The target was the heme-degrading monooxygenase of Halalkalibacterium halodurans. Its site combined a stretch of strand, a helical face and the loop joining them, and the binder was a nanobody. Every structure and outcome here came from prediction, with no affinity measured.

Target sequence: MVIVTNTSKITKGNGEKLIERFNKVGKVEFMEGFLGLEVLLTENTKDFDEVTVVTRWNTKDDFKNWTKSSAFRDAHSKREVPEYILENKISFYEVKVVRGPLTAAEAGNDSQAQAQ

Starting nanobody, numbered sequentially rather than by an antibody scheme: QVQLVESGGGLVQAGGSLRLSCAASGLISRIQDMAWFRRAPGKEREFVAAIVLEVDVTYYADSVKGRFTISRDHAKNTVSLQMNSLRPEDTAVYYCAASRKVLFGFYDNPVNYDYWGQGTRVTVSA

The two are predicted to dock like this:
């Protein structure tokens, strides 16, 4: 499993414009190997807004296939990055460890106290 | 400030090959995408190939697919265009471009690129 972050630096006050574009089901939900998407707003920025789109995938190749799909291709018009996006950066993370919540019963014997 | 310098242009016969290189210098840590565009005599600038540097995702114009390969040298700050099976229609000035933005769906529009090289001439004779 991999996590891909796309962090955008946005003109002050315009972060909501990017966030709103993700407030509906898109074509990415139907891509092979897609595991989920979150949109993060960075707190306490001064001179700009910062928004991170987080996607989760089975493999890096599943992400790459998405980037080559028709979802990113405008068949009939010149494409411009929205003017409020000043710059952005992609980062890849290989997920090494996953821990989820447990109940006491799921953690094992009832005679044991949770240590952590 | 980023500077881009192209090299490797020249004269070649149809069916031949050339390799173009683009060297980037300056504040190169801000560059997310690099691309090649070309301008033939009397024509507008057209997209050739692009690469998203972090993930090595590549895109090609339909006219060059299967003949041209864009790649980067991880040890150097260079991007290359290998041009095979060259045709007279490939005659143009070739420009290197770079962007501070990741251009997955926006790679073929020159307005999305922040930095441009001076160009290198490629002439393909019949």
């Amino acid at each position: 499993m991999v996590i891909v972050t796309n962090t955008s630096k946005i003109t002050k006050g315009n972060g909501e414009k990017l966030i709103e574009r993700f407030n509906k089901v898109g074509k990415v939900e139907f891509m092979e190997g897609f595991l989920g998407l979150e949109v993060l707003l960075t707190e306490n920025t001064k001179d700009f807004d910062e928004v991170t789109v987080v996607t989760r995938w089975n493999t890096k190749d599943d992400f790459k296939n998405w980037t080559k799909s028709s979802a990113f291709r405008d068949a009939h018009s010149k494409r411009e990055v929205p003017e409020y996006i000043l710059e952005n950066k992609i980062s890849f993370y290989e997920v090494k460890v996953v821990r989820g919540p447990l109940t006491a019963a799921e953690a094992g014997n009832d005679s044991q106290a949770q240590a952590q | 400030q980023v500077q881009l310098v192209e090299s490797g242009g020249g004269l070649v016969q149809a069916g031949g090959s050339l390799r173009l290189s683009c060297a980037a210098s300056g504040l190169i840590s801000r560059i997310q995408d690099m691309a090649w565009f070309r301008r033939a005599p009397g024509k507008e600038r057209e997209f050739v190939a692009a690469i998203v540097l972090e993930v090595d995702v590549t895109y090609y114009a339909d006219s060059v697919k299967g003949r041209f390969t864009i790649s980067r040298d991880h040890a150097k700050n260079t991007v290359s265009l290998q041009m095979n099976s060259l045709r007279p229609e490939d005659t143009a000035v070739y420009y290197c471009a770079a962007s501070r933005k990741v251009l997955f769906g926006f790679y073929d529009n020159p307005v999305n690129y922040d930095y441009w090289g001076q160009g290198t001439r490629v002439t393909v004779s019949a």

At the start, CDR2 lay against the target's Lys64, Thr67, Lys68, Ile90 and Phe92. CDR3 hydrogen-bonded to the strand at target Asn88, set its own Phe104 among hydrophobic side chains, and followed the target loop from Arg79 to Val81.

Trial 1 made E54R/K101H, and next to the starting design this variant was predicted to bind better. Binder His101 kept the lysine's packing against target Val81 and Leu86, added Glu87, and hydrogen-bonded to the backbone of Ile85 and Leu86. Binder Arg54 still touched target Ile90 but brought a positive charge up against Lys89. The histidine's bonds seemed the likelier benefit, though neither substitution was tested alone here. Both were carried into the parent, the best design so far.

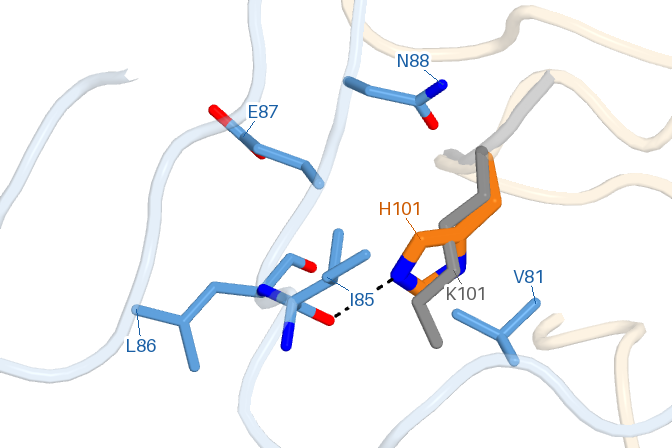
K101H beside target Val81 and Ile85 to Asn88, with the old side chain gray, the new one orange and target residues blue. Dashes in these pictures mark polar contacts in a single prediction; the discussion ignores those that don't recur across predictions.

With V57W/D108Y in trial 2, the predicted hold on the target loosened. Binder Val57 had rested on target Lys64 and Lys68; tryptophan left Lys68 and reached Lys60, Phe63 and Phe92. Binder Tyr108 met target Arg73 and Ser77, where the parent's aspartate had no stable partner. The added contacts did not explain the loss, and the pair was dropped.

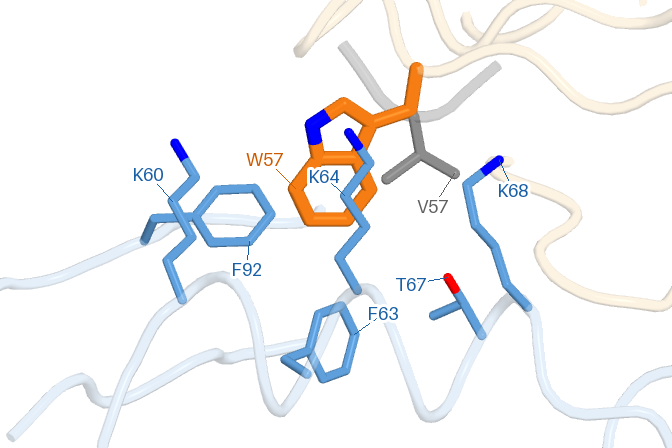
V57W among target Lys60, Phe63, Lys64, Lys68 and Phe92.

For R54D in trial 3, predicted affinity stayed about level. Aspartate turned the like-charge encounter with target Lys89 into a salt bridge but gave up packing on Lys89 and Ile90, while binder Arg30 lost its bridge to target Glu87. Gains and losses may have cancelled, and the arginine stayed.

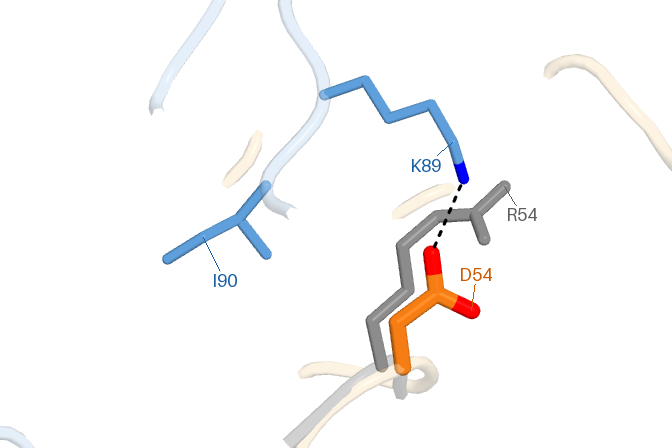
R54D beside target Lys89 and Ile90.

In trial 4, the F104L/F106Y variant was predicted to bind slightly worse than the parent. Binder Phe104 had touched target Phe63, Thr67, Phe72 and Ile90, and the smaller leucine reached only Thr67 and Phe72. Binder Tyr106 extended the old ring's coverage of the target loop to His76 and Pro82. Perhaps the thinner hydrophobic packing outweighed that gain; the parent was retained.

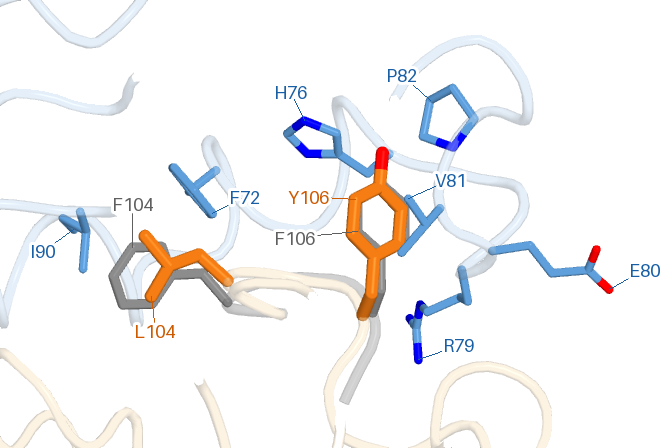
F104L/F106Y with target Phe72, His76, Arg79 to Pro82, and Ile90.

Trial 5 combined R54E/V55I/V57I/D108T, and the modelled hold was essentially unchanged. Binder Glu54 formed a salt bridge with target Lys89, and binder Thr108 found hydrogen bonds to target Asp74. The longer isoleucines found no new partners: binder position 55 lost its backbone bond to target Lys64, and position 57 lost touch with target Lys68. It looked like an even trade, and the set was not kept.

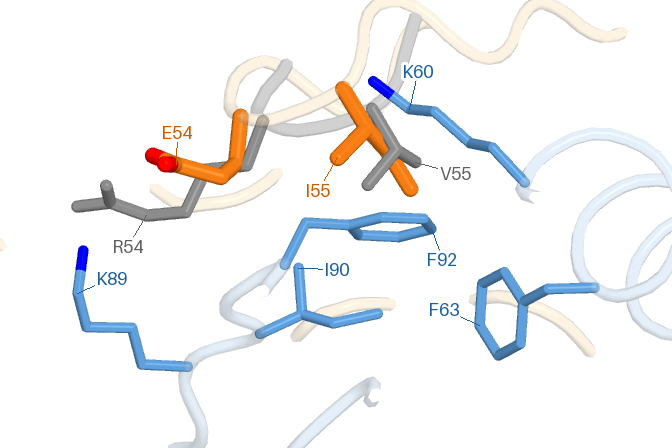
V55I and R54E near target Lys60, Phe63, Lys89, Ile90 and Phe92.

R100Q/H101L, in trial 6, left computed affinity about flat. Binder position 100 only grazed the strand with either side chain. Binder Leu101 packed against target Val81, Glu87 and Asn88 without the histidine's hydrogen bonds, while binder Gln32 gained bonds to target Asn88, possibly in compensation. The parent stood.

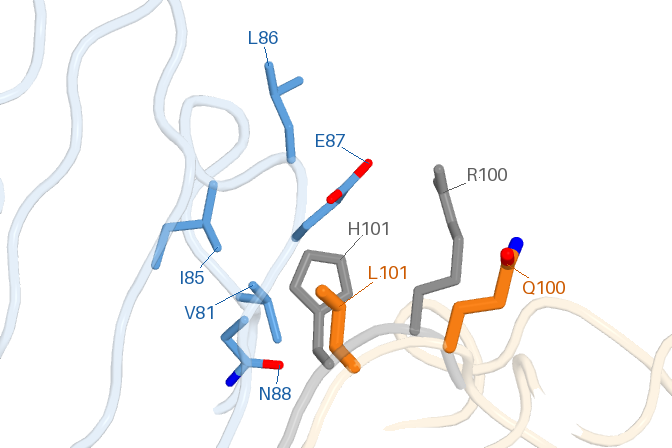
R100Q/H101L beside target Val81 and Ile85 to Asn88.

Trial 7's R100T variant was expected to bind worse than the parent and was discarded. Threonine, like arginine, hardly met the strand, so local contacts explained little. Farther away, CDR2 lost contacts with target Phe92 and Lys68, suggesting an indirect effect on how the nanobody sat.

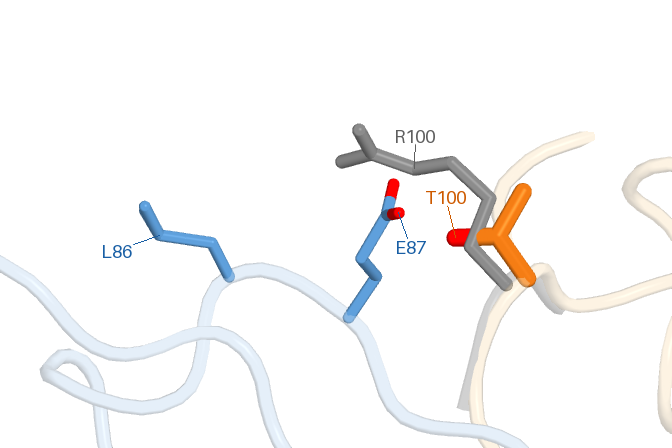
R100T near target Leu86 and Glu87.

With V57I/H101F/F104L/F106Y in trial 8, the predicted grip tightened, and this became the parent. Binder Phe101 exchanged the histidine's hydrogen bonds for packing that took in target Ile85 along with Val81, Leu86 and Glu87, a largely nonpolar surface suited to a phenyl ring. Binder Tyr106 again spread along the loop and now also hydrogen-bonded to target Arg21. Binder Ile57 traded target Lys68 for Phe63, and binder Leu104 retained target Phe72 and Ile90. Since F104L/F106Y alone had been slightly unfavorable, the gain presumably depended on one or both of the other substitutions.

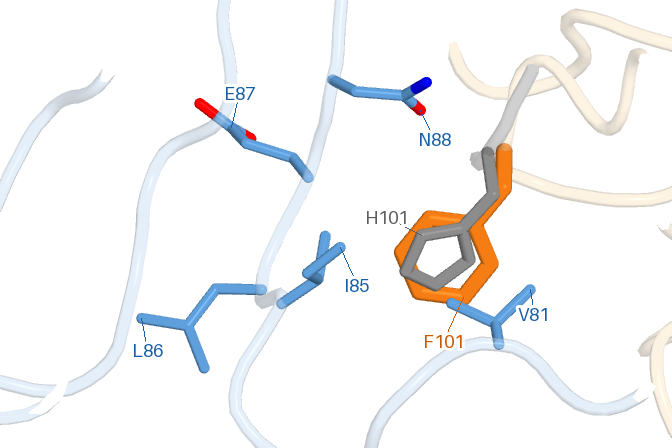
H101F against target Val81 and Ile85 to Asn88.

Trial 9 tested R54E alone, and predicted affinity barely moved. By then binder Arg54 only brushed target Ile90, and glutamate found no lasting partner. The position was probably too loosely engaged for its charge to matter, and the parent was kept.

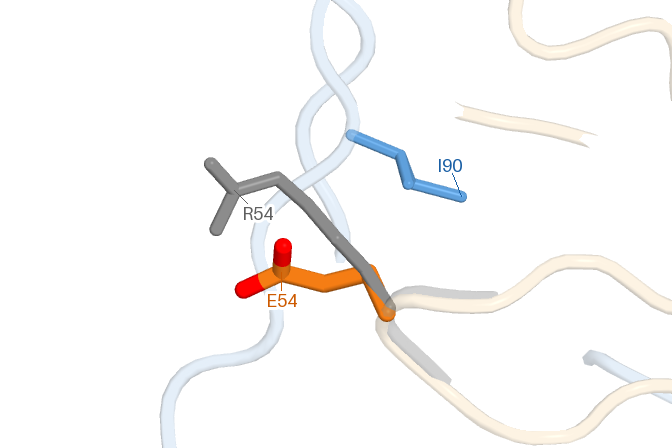
R54E near target Ile90.

In trial 10, the Y106L variant was predicted to bind about as well as the parent. Leucine held on to target His76, Arg79 and Val81 but lost Glu80, Pro82 and the hydrogen bond to Arg21. That bond therefore appeared dispensable, although new contacts elsewhere, including binder Leu104 against target Phe63, may have covered the loss. Tyrosine remained.

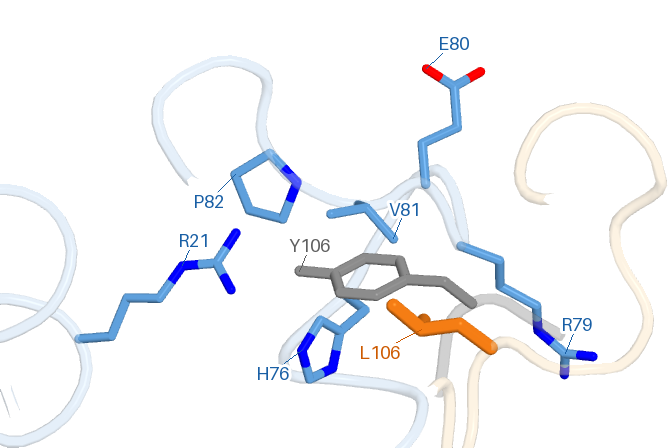
Y106L with target Arg21, His76 and Arg79 to Pro82.

With D33T in trial 11, the computed hold tightened slightly. Neither side chain at this CDR1 position made a persistent target contact, but binder Val102 gained packing against target Asn88. Removing the charge may have helped CDR3 settle, although the contacts could not establish that. The threonine joined the parent.

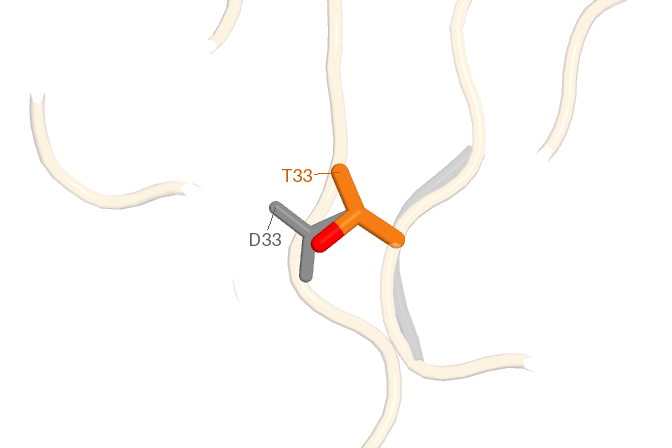
D33T, with no target residue close enough to be drawn.

For Y59D/Y106M in trial 12, predicted affinity fell. Binder Tyr59 had hydrogen-bonded to target Thr67 and lain against Thr67 and Lys68; the short aspartate kept only Lys68. Binder Met106 stayed on the loop but lost target Arg21 and Pro82. Because leucine had given up those same partners without evident cost, suspicion fell more on Y59D. Neither was retained.

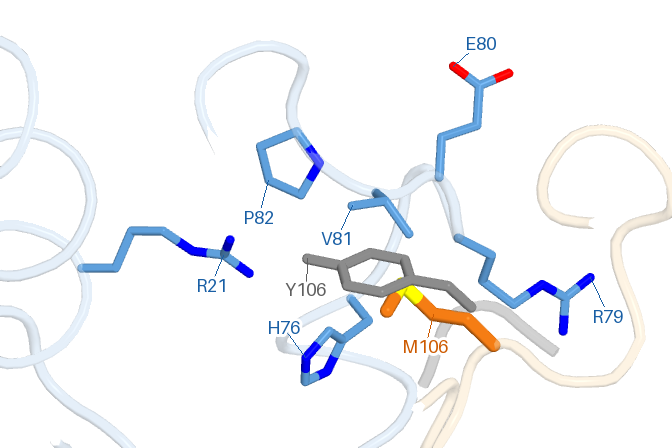
Y106M with target Arg21, His76 and Arg79 to Pro82.

Trial 13 made L104Q/D108Q, a variant modelled as binding worse than the parent. Binder Leu104 had leaned on target Phe72, whereas glutamine touched Ile90 instead. Binder Gln108 swapped the aspartate's salt bridge to target Arg79 for hydrogen bonds to Ser77 and packing on Ser77 and Lys78. A polar amide in a hydrophobic patch, the missing charge pair, or both could have been responsible, and the variant was set aside.

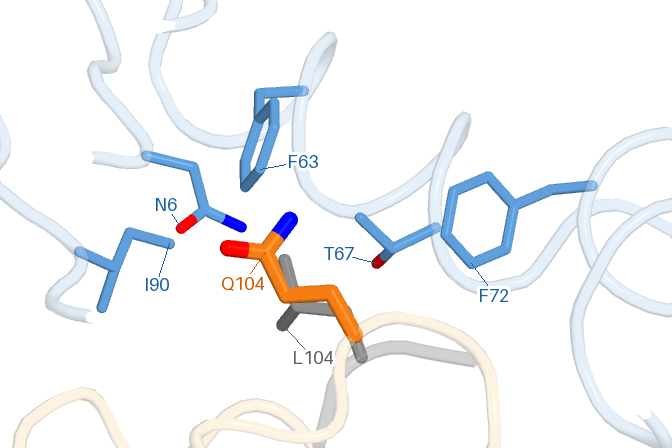
L104Q among target Asn6, Phe63, Thr67, Phe72 and Ile90.

With F101K/Y106F in trial 14, the predicted hold loosened greatly. Both substitutions restored starting residues. Binder Lys101 kept target Val81 and Leu86 but lost Ile85 and Glu87, and binder Phe106 lost target Arg21 and Pro82. Binder Tyr59 also came away from target Thr67. Given the tolerance for Y106L, replacing the ring at binder position 101 with a flexible, charged chain seemed the larger problem, though it was not isolated. The parent stayed.

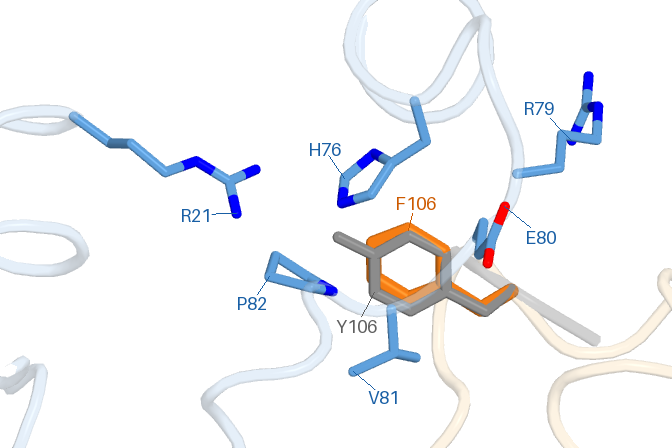
Y106F with target Arg21, His76 and Arg79 to Pro82.

I57E/V102Y/L104W/Y106I, in trial 15, sent predicted affinity sharply down and was rejected. In the parent, these positions had touched the helical face, the strand and the loop. The variant could not be placed reliably on the target, so there were no new contacts to interpret. A charge near target Phe63, or crowding by larger rings near Ile90 and Phe72, could only be guessed at as the cause.

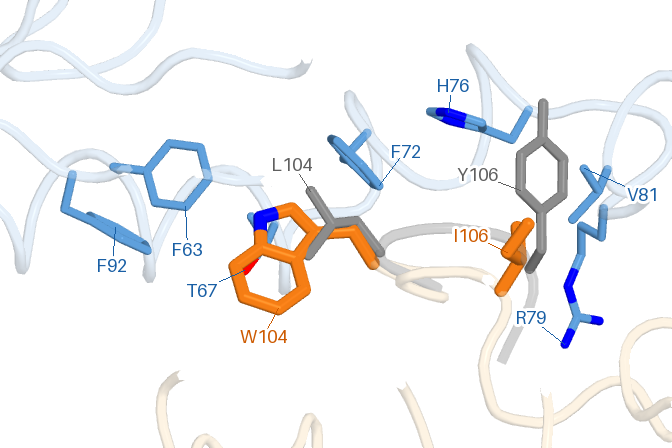
L104W and Y106I with target Phe63, Thr67, Phe72, His76, Arg79, Val81 and Phe92.

Trial 16 repeated R54E, now with binder Thr33 present, and the variant was predicted to bind about as well as the parent. Neither arginine nor glutamate held a steady target contact, consistent with the earlier indifference to charge there. The substitution was not adopted.

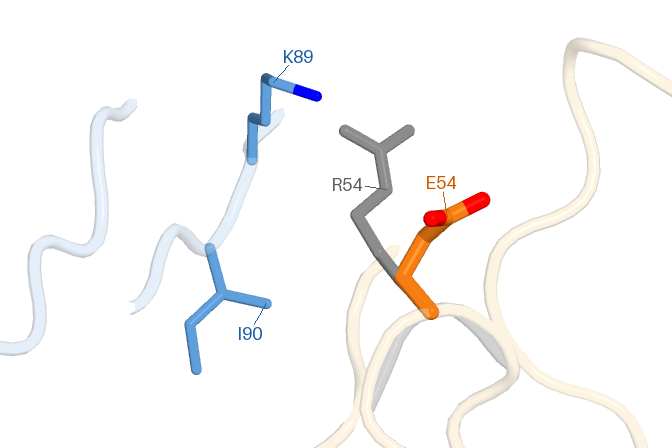
R54E near target Lys89 and Ile90.

The best design was thus the one from trial 11, carrying D33T/E54R/V57I/K101F/F104L/F106Y. It was predicted to bind far better than the start, with moderate confidence in the modelled interface.

Final sequence: QVQLVESGGGLVQAGGSLRLSCAASGLISRIQTMAWFRRAPGKEREFVAAIVLRVDITYYADSVKGRFTISRDHAKNTVSLQMNSLRPEDTAVYYCAASRFVLLGYYDNPVNYDYWGQGTRVTVSA

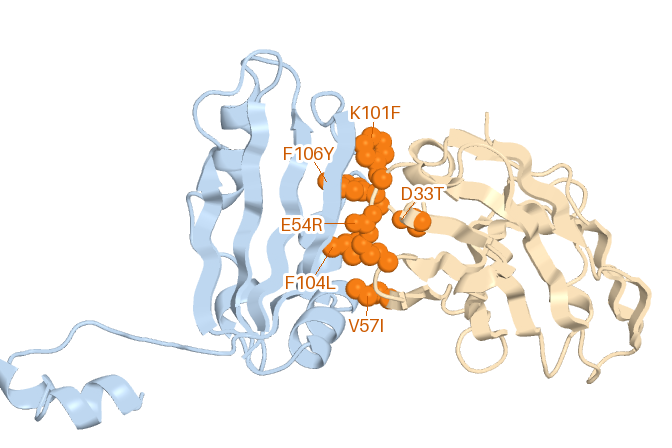
The whole final complex, with the target pale blue, the binder pale orange and side chains that differ from the start as orange spheres.

Taken together, the predictions favored an uncharged side chain at binder position 101, phenylalanine in the best design, against target Val81 and Ile85 to Glu87. They favored a hydrophobic residue at binder 104 beside target Phe72, and tyrosine or leucine at binder 106 along the loop. Modest aliphatic side chains at binder 55, 57 and 102 covered target Phe63, Ile90 and Phe92. The polar links that seemed worth preserving ran from binder Tyr59 to target Thr67, from binder Gln32 and the Val102 backbone to target Asn88, and from binder Asp108, Asn109 and Asn112 to the loop around target Arg79.

Elsewhere on the binder, threonine was slightly preferred at 33, charge at 54 mattered little, and threonine at 100 was disfavored. On evidence from combined substitutions only, the predictions also argued against lysine at 101, glutamine at 104, aspartate at 59, and added bulk or charge at 57, as well as larger rings at 102 and 104 together.